The target was an Sm domain-containing protein from Candidatus Verstraetearchaeota.

Target sequence: MPFIKGRSRCEEMSVTSGGRRFIAELNGFVDKSVKVVTVRGTSYEGKLIGYEAGTLTICLEDATVNKEKYSRAIIRGDAISEILLKEKPFDMKGLSDRLQKMFPNMVKYYEDAGFITVMERIRVTVDGVEGTGPMVERVKKVYDTYVLEMKGA

Starting minibinder: GVGDKYKVIFYDKNDNELKTLIGTVLYIYEYLGLLSATLLVKDENGEEIEEYIFVDLDEIEKLDNDNYKYYKVDYPSAFGEDTEDIYAKIIKQ

Backbone model:
């Protein structure tokens, strides 16, 4: 029997109003940090960098699973139970507000440049705290605690 | 709290008294064991100035035998960039 591809069945399964909305939402996850739970209960965390719409096979960049890191992970769509959008932008304004409470009259936030200064010499960015002097460790403690609150809260 | 008067006696790690600060609390903020206090004090000319004290509430040293708690502190305007640990007794007046 020759293999005859029936267009009506493939077209019917591939184009629904809910299907188009779903793809639009999934496109919003691209380049975002996600948590992926498989049907076997394995959890992956990484940046969604691509997917195949028909199968929902996905590719994660900088993936972590079972405390091991992989530069790339491909997870077959039929193995996926949930894709959870995890990304929470680093809130520099919130950090600046916290630092201003701890170090009154000593903090300046340079929003366009993406950094904060404490005592005009301690620099705080999304990547951490740089500077010299006895106050650097106090600033770093505030930063580290703030980061933990944003991740684990 | 704010409005209360405090005496803060600073010591080095060898229990040598370094400085005493007496002032009224204008501002206090605590975040997970870190405490920032702003005190209104009088300088040597009798003028009111703001002094900033930073206290580690979880890092307590017992530096003498009178059973008083000494908190690890920083007071940057007085002790600058000195890397030696500074401690304080903090006494409500």
């Amino acid at each position: 029997m020759p293999f005859i591809k029936g267009r009506s069945r493939c077209e019917e399964m591939s184009v629904t109003s809910g299907g188009r909305r779903f793809i639009a939402e999934l496109n919003g996850f691209v380049d975002k940090s996600v948590k992926v739970v498989t049907v076997r209960g394995t959890s992956y965390e990484g940046k969604l960098i691509g997917y195949e719409a028909g199968t929902l096979t996905i590719c994660l960049e900088d993936a972590t699973v079972n405390k091991e890191k992989y530069s790339r992970a491909i997870i077959r769509g039929d193995a996926i139970s949930e894709i959870l959008l995890k990304e929470k932008p680093f809130d520099m304004k919130g950090l600046s507000d916290r630092l201003q409470k701890m170090f009154p009259n000593m903090v300046k936030y340079y929003e366009d440049a993406g950094f904060i200064t404490v005592m005009e010499r301690i620099r705080v960015t999304v990547d951490g705290v740089e500077g010299t002097g006895p106050m650097v460790e106090r600033v770093k403690k505030v930063y580290d605690t703030y980061v933990l609150e944003m991740k684990g809260a | 709290g704010v409005g209360d008067k405090y005496k803060v006696i600073f010591y080095d790690k060898n229990d040598n008294e370094l400085k005493t600060l007496i002032g009224t609390v204008l501002y206090i903020y605590e975040y997970l064991g870190l405490l920032s206090a702003t005190l209104l004090v009088k300088d040597e000319n009798g003028e009111e100035i703001e002094e900033y004290i930073f206290v580690d509430l979880d890092e307590i040293e017992k530096l003498d035998n009178d059973n008083y708690k000494y908190y690890k502190v920083d007071y940057p305007s007085a002790f600058g960039e000195d890397t030696e640990d500074i401690y304080a007794k903090i006494i409500k007046q």

Every structure and every effect on binding described here was computed, not measured in an experiment.

The first variant combined Tyr27→His, Phe54→Asp and Asp74→Gly. Binder Tyr27 had hydrogen-bonded to the backbone of target Lys101, Phe54 had lain against target Phe103, Met106, Met135 and Arg138, and Asp74 had formed a salt bridge with that arginine. The predicted verdict was a badly impaired binder, so the starting design remained the parent, the best design so far. The variant could not be placed reliably on the target. A carboxylate in a hydrophobic patch was a plausible liability, but the mutations could not be judged separately.

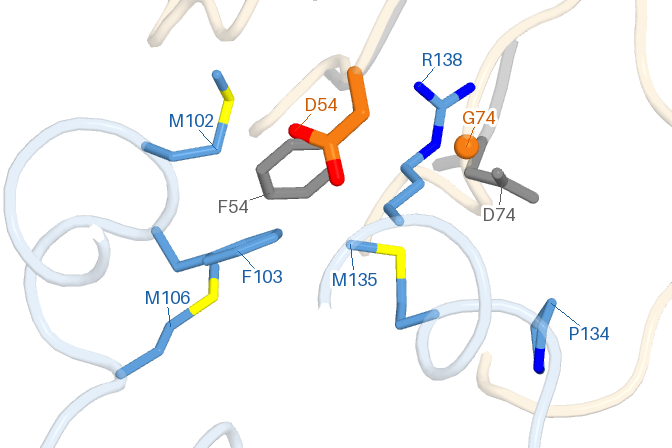
Phe54→Asp and Asp74→Gly, overlaid on the parent's pose near target Phe103, Met106, Met135 and Arg138, with old side chains gray, new ones orange and target residues blue. Each close-up shows one of several predicted models, with close polar atoms joined by dashes; some don't hold up in repeat predictions, and the text doesn't count them.

Lys69→Tyr changed a binder loop residue that had no stable contact with the target. When it was introduced, predicted binding improved, and the variant became the parent. The tyrosine made no lasting contact either, and binder Glu81 lost its packing against target Pro134. The contacts did not explain the gain.

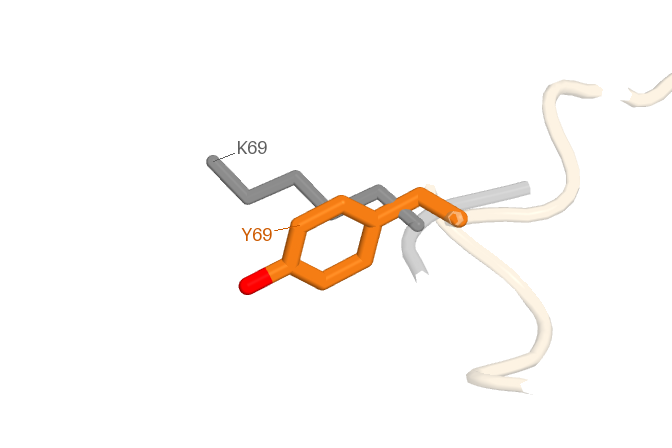
Lys69→Tyr, with no target residue near enough to be drawn.

Tyr27→Glu, Lys62→Asp and Tyr75→Asn came together. Of the original residues, only Tyr27 had consistently engaged the target, at the Lys101 backbone and Pro104. Applied to the parent, the set yielded a far looser binder in the prediction and was dropped. No dependable pose emerged. Losing Tyr27 was the most direct suspect, although the two loop mutations might have contributed.

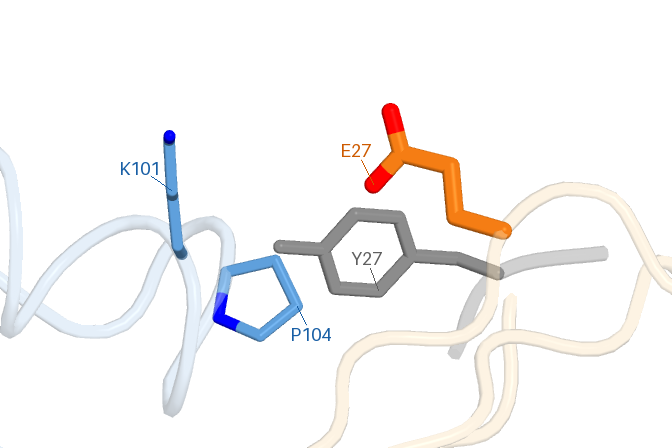
Tyr27→Glu beside target Lys101 and Pro104.

Asp74→Phe replaced a strand residue that had touched target Met135 and paired with Arg138. With this mutation the computed affinity rose, and it was carried forward. Phe74 packed against target Pro134 and Met135. Binder Leu32 gained contact with target Val142 and a backbone hydrogen bond to Arg138, and binder Leu34 reached Met135, while Tyr31 and Phe54 gave up contacts with target Glu149 and Arg138, respectively. Covering the nonpolar proline and methionine was apparently worth more than the salt bridge.

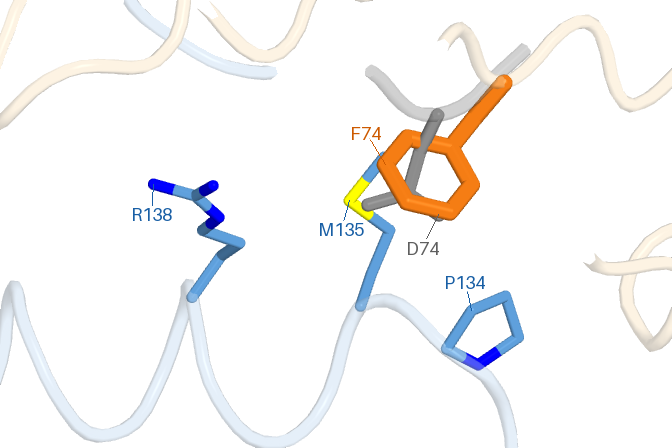
Asp74→Phe with target Pro134, Met135 and Arg138.

Next came Tyr29→Thr, in a binder strand where the ring had rested on target Lys101 and Met102. It hurt predicted binding severely and was not kept. Thr29 hydrogen-bonded to the Lys101 backbone, but binder Tyr27 lost its own bond there, and Ser36 stopped packing against target Met102. Threonine was probably too short to cover the surface the ring had buried.

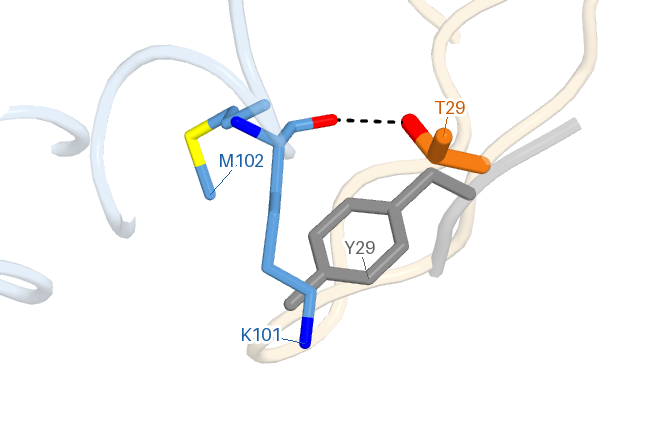
Tyr29→Thr next to target Lys101 and Met102.

Phe54→Val shrank the strand residue that had spanned target Phe103, Met106, Met119 and Met135. Edited this way, the binder was expected to bind much less strongly, and the parent stood. Val54 reached only Phe103, and binder Leu34 lost touch with Met135, despite some new contacts elsewhere. Hydrophobic character alone was evidently insufficient: this methionine-rich patch seemed to need a side chain large enough to fill it.

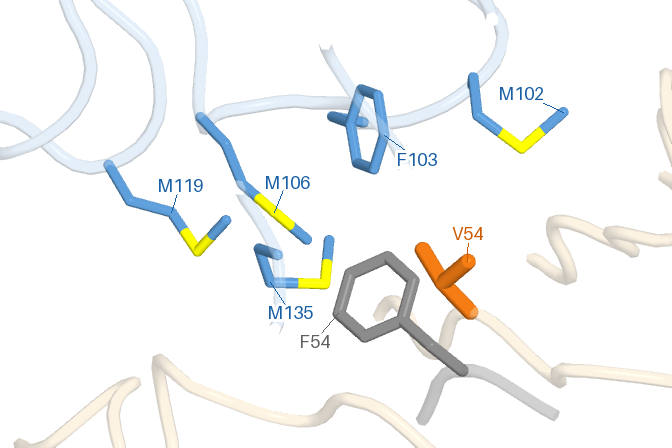
Phe54→Val among target Met102, Phe103, Met106, Met119 and Met135.

Another variant carried Tyr29→Ser, Tyr31→Trp and Ser36→Tyr. All three original residues had touched target Met102; Tyr31 had also hydrogen-bonded to target Arg98, and Ser36 to the Met102 backbone. The computed verdict was a greatly weakened binder, which was set aside. Its position on the target was uncertain. Removing one ring and adding bulk at two nearby sites may have spoiled the fit around Met102, though no single mutation could be blamed.

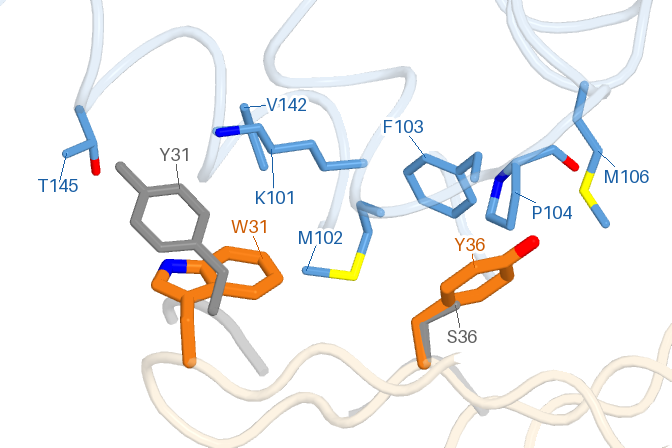
Tyr31→Trp and Ser36→Tyr, superimposed on the parent's pose near target Lys101, Met102, Phe103, Val142 and Thr145.

Leu32→Trp, Leu34→Asp and Glu84→Ile were tested together. Loop residue Leu32 had packed on target Lys141, Val142 and Thr145, strand residue Leu34 on Met102, Met135 and Arg138, and loop residue Glu84 on Pro134. Once they were introduced, modelled binding declined sharply, and the parent was retained. Trp32 packed only on Thr145, and Ile84 kept the proline contact. Asp34 formed salt bridges with target Arg138 and Lys141 but left both methionines. The new ion pairs probably could not repay the lost nonpolar packing.

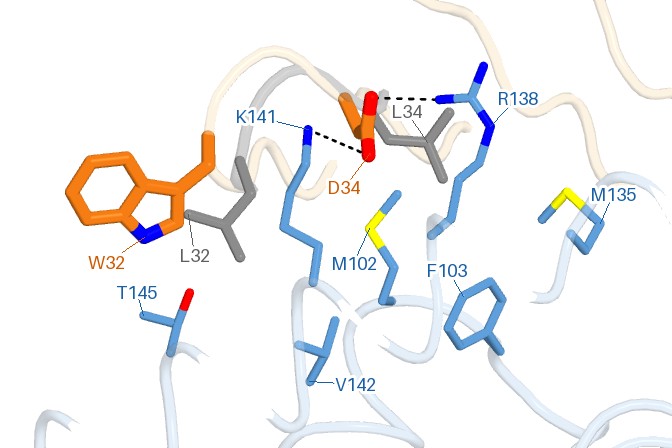
Leu32→Trp and Leu34→Asp facing target Met102, Met135, Arg138, Lys141, Val142 and Thr145.

Leu32→Met was joined by Tyr52→Ile and Glu81→Ile. Leu32 had sat against the target helix bearing Lys141 and Val142, Tyr52 had hydrogen-bonded to target Asn105 and packed on Pro104 and Met106, and Glu81 had paired with target Arg121. Together the mutations yielded a much looser predicted binder and went no further. The pose shifted: Met32 lay on target Thr145 and Glu149, Ile52 on Phe103 and Met106, and Ile81 had no steady partner. Binder Tyr31 also lost its bond to target Arg98. Several anchors had gone at once, so the cause remained unassigned.

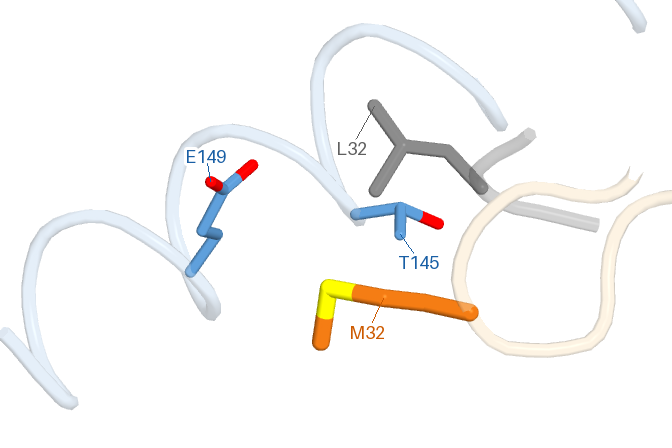
Leu32→Met near target Thr145 and Glu149, with the parent overlaid on the variant's pose.

Glu50→Ile, Leu63→Lys and Tyr87→Lys altered residues with little part in the interface; only Glu50 had grazed target Asn105. Through this combination the predicted affinity rose, and all three passed into the new parent. None of the new side chains held a contact with the target. An effect on the binder's own fold or surface was possible, but the contacts gave no explanation and singled out no mutation.

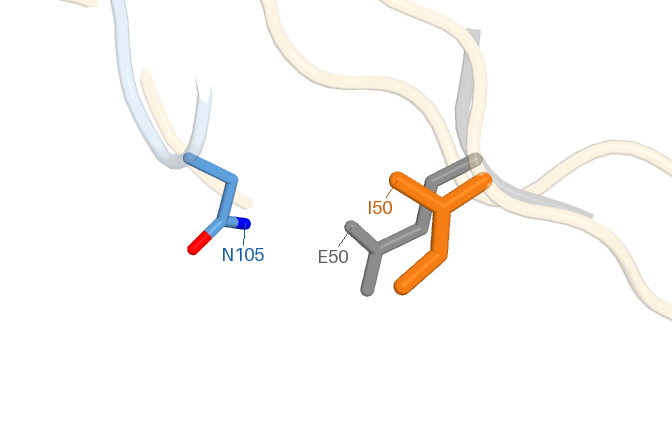
Glu50→Ile near target Asn105.

Ser36→Ile concerned the small strand residue that had packed on target Met102 and hydrogen-bonded to its backbone. It was very damaging to computed binding and was discarded. Ile36 merely brushed target Met106, and the salt bridge between binder Asp82 and target Arg121 disappeared. Isoleucine has no hydroxyl to offer the backbone, and its bulk may have held the surfaces apart.

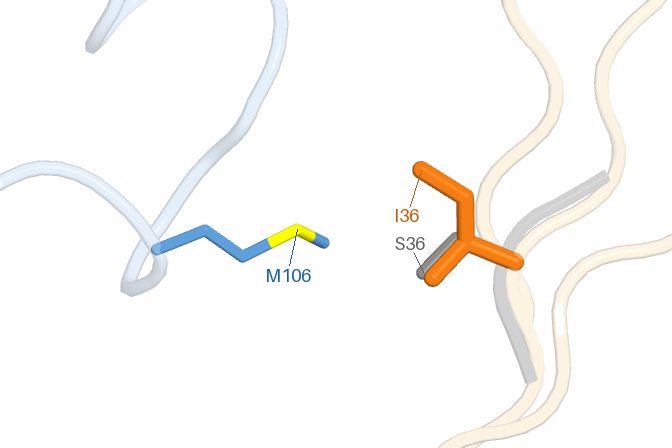
Ser36→Ile near target Met106, with the parent superimposed on the variant's pose.

Tyr27→Gln changed only the strand tyrosine that had bonded to the backbone of target Lys101 and packed against Lys101 and Pro104. So edited, the binder was predicted to bind far less strongly, and the parent stayed. Gln27 hardly reached either residue. Although glutamine can form hydrogen bonds, it seemed to lack the ring's reach and flat packing surface, consistent with the earlier variants containing histidine or glutamate here.

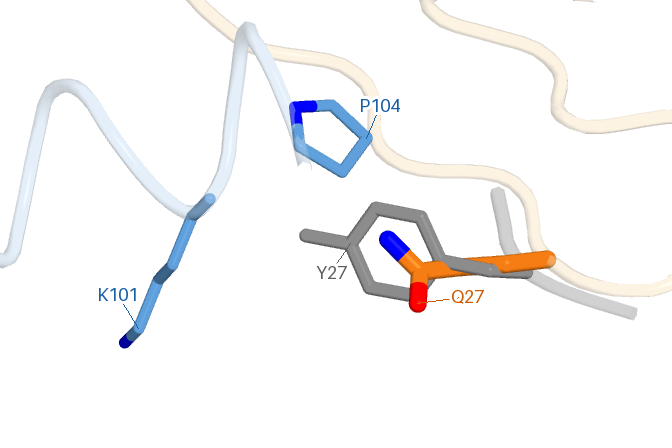
Tyr27→Gln alongside target Lys101 and Pro104.

Gly33→Trp put a large side chain at a binder loop position that had only skimmed target Arg138. The modelled verdict was a severely impaired binder, and the glycine was kept. Trp33 packed against target Arg138 and Lys141, but neighbouring Leu32 lost its backbone bond to Arg138 and its packing on Lys141 and Val142. The indole probably displaced the loop, whose close fit may also have relied on glycine's flexibility.

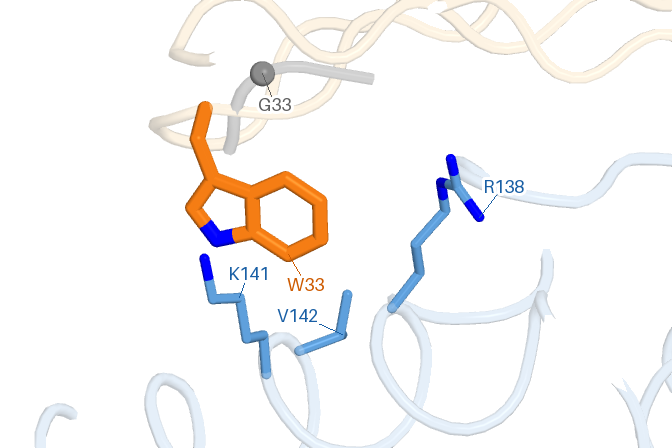
Gly33→Trp with target Arg138, Lys141 and Val142.

Tyr52→Asp removed the strand ring that had covered target Pro104 and Met106 and hydrogen-bonded to Asn105. When it entered the parent, predicted binding fell steeply, so it was rejected. Asp52 retained only the Met106 contact, and binder Ser36 stopped packing on target Met102. A short, charged side chain was probably a poor match for this uncharged loop. Isoleucine had also lost the Pro104 and Asn105 contacts, suggesting that tyrosine's shape and hydroxyl both mattered.

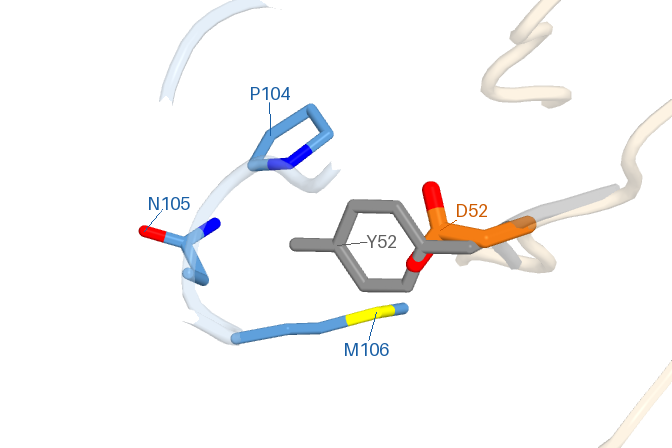
Tyr52→Asp at target Pro104, Asn105 and Met106.

Asp56→Gln neutralized a strand residue that had formed a salt bridge with target Arg138. It yielded a binder predicted to be about equivalent to the parent and was not adopted. Gln56 hydrogen-bonded to the arginine and packed against it, while binder Asp58 gained salt bridges with target Arg138 and Lys141. These replacements probably made up for the missing charge.

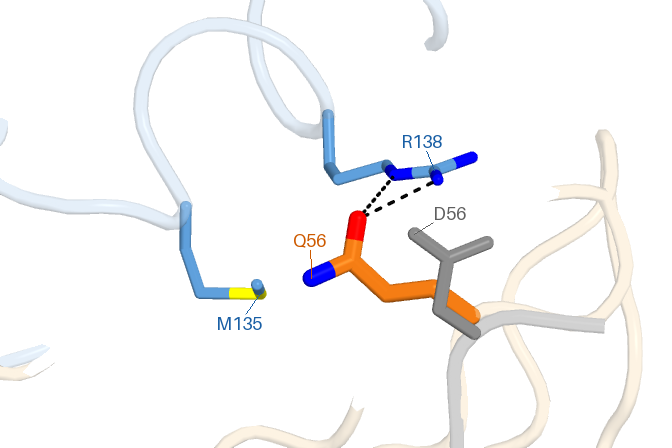
Asp56→Gln close to target Met135 and Arg138.

Glu81→Tyr replaced the loop glutamate that had packed against target Arg121 and formed a salt bridge with it. Computed affinity held roughly steady, and the parent was unchanged. Tyr81 lay against target Met119 and Arg121, and binder Leu34 gained contact with target Phe103. Aromatic packing appeared to be an even trade for the ion pair.

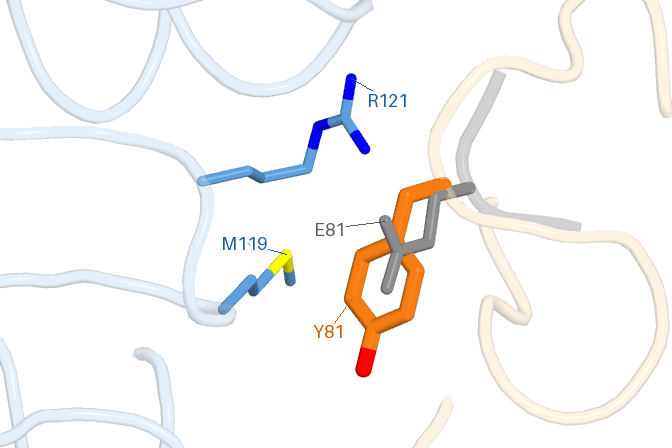
Glu81→Tyr beside target Met119 and Arg121.

The best design carried Glu50→Ile, Leu63→Lys, Lys69→Tyr, Asp74→Phe and Tyr87→Lys. It was predicted to bind far better than the starting design, with a confidently modelled interface.

Final sequence: GVGDKYKVIFYDKNDNELKTLIGTVLYIYEYLGLLSATLLVKDENGEEIIEYIFVDLDEIEKKDNDNYYYYKVFYPSAFGEDTEDIKAKIIKQ

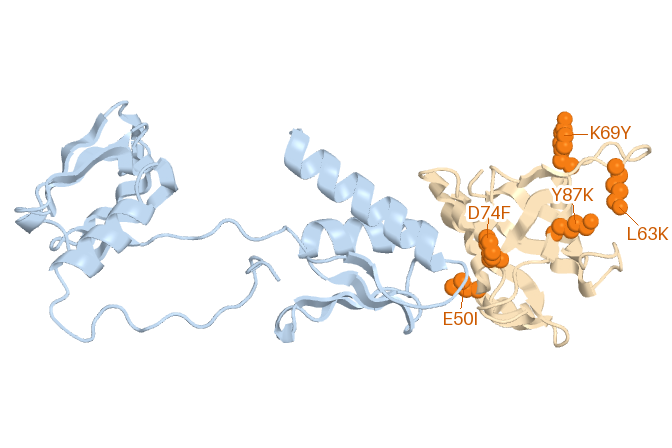
The final complex, with the target pale blue, the binder pale orange and side chains that differ from the start as orange spheres.

Overall, the predictions favored broad aromatic coverage of the target's nonpolar surface: binder Phe54 across target Phe103, Met106, Met119 and Met135, and Phe74 on Pro134 and Met135. Along the target stretch from Lys101 to Met106, they favored tyrosines at binder positions 27, 29 and 52 and a small hydrogen-bonding serine at 36, with Tyr27 and Ser36 engaging the target backbone. Glycine at 33 appeared to let Leu32 settle against target Lys141 and Val142. Binder Tyr31, Leu32 and Leu34 also carried the interface, though they were only changed in combinations.

Individual salt bridges to target Arg121 and Arg138 looked replaceable when other contacts took over. The predictions argued against shrinking the interface rings, adding bulk at binder positions 33 or 36, and putting carboxylates against the target's methionines.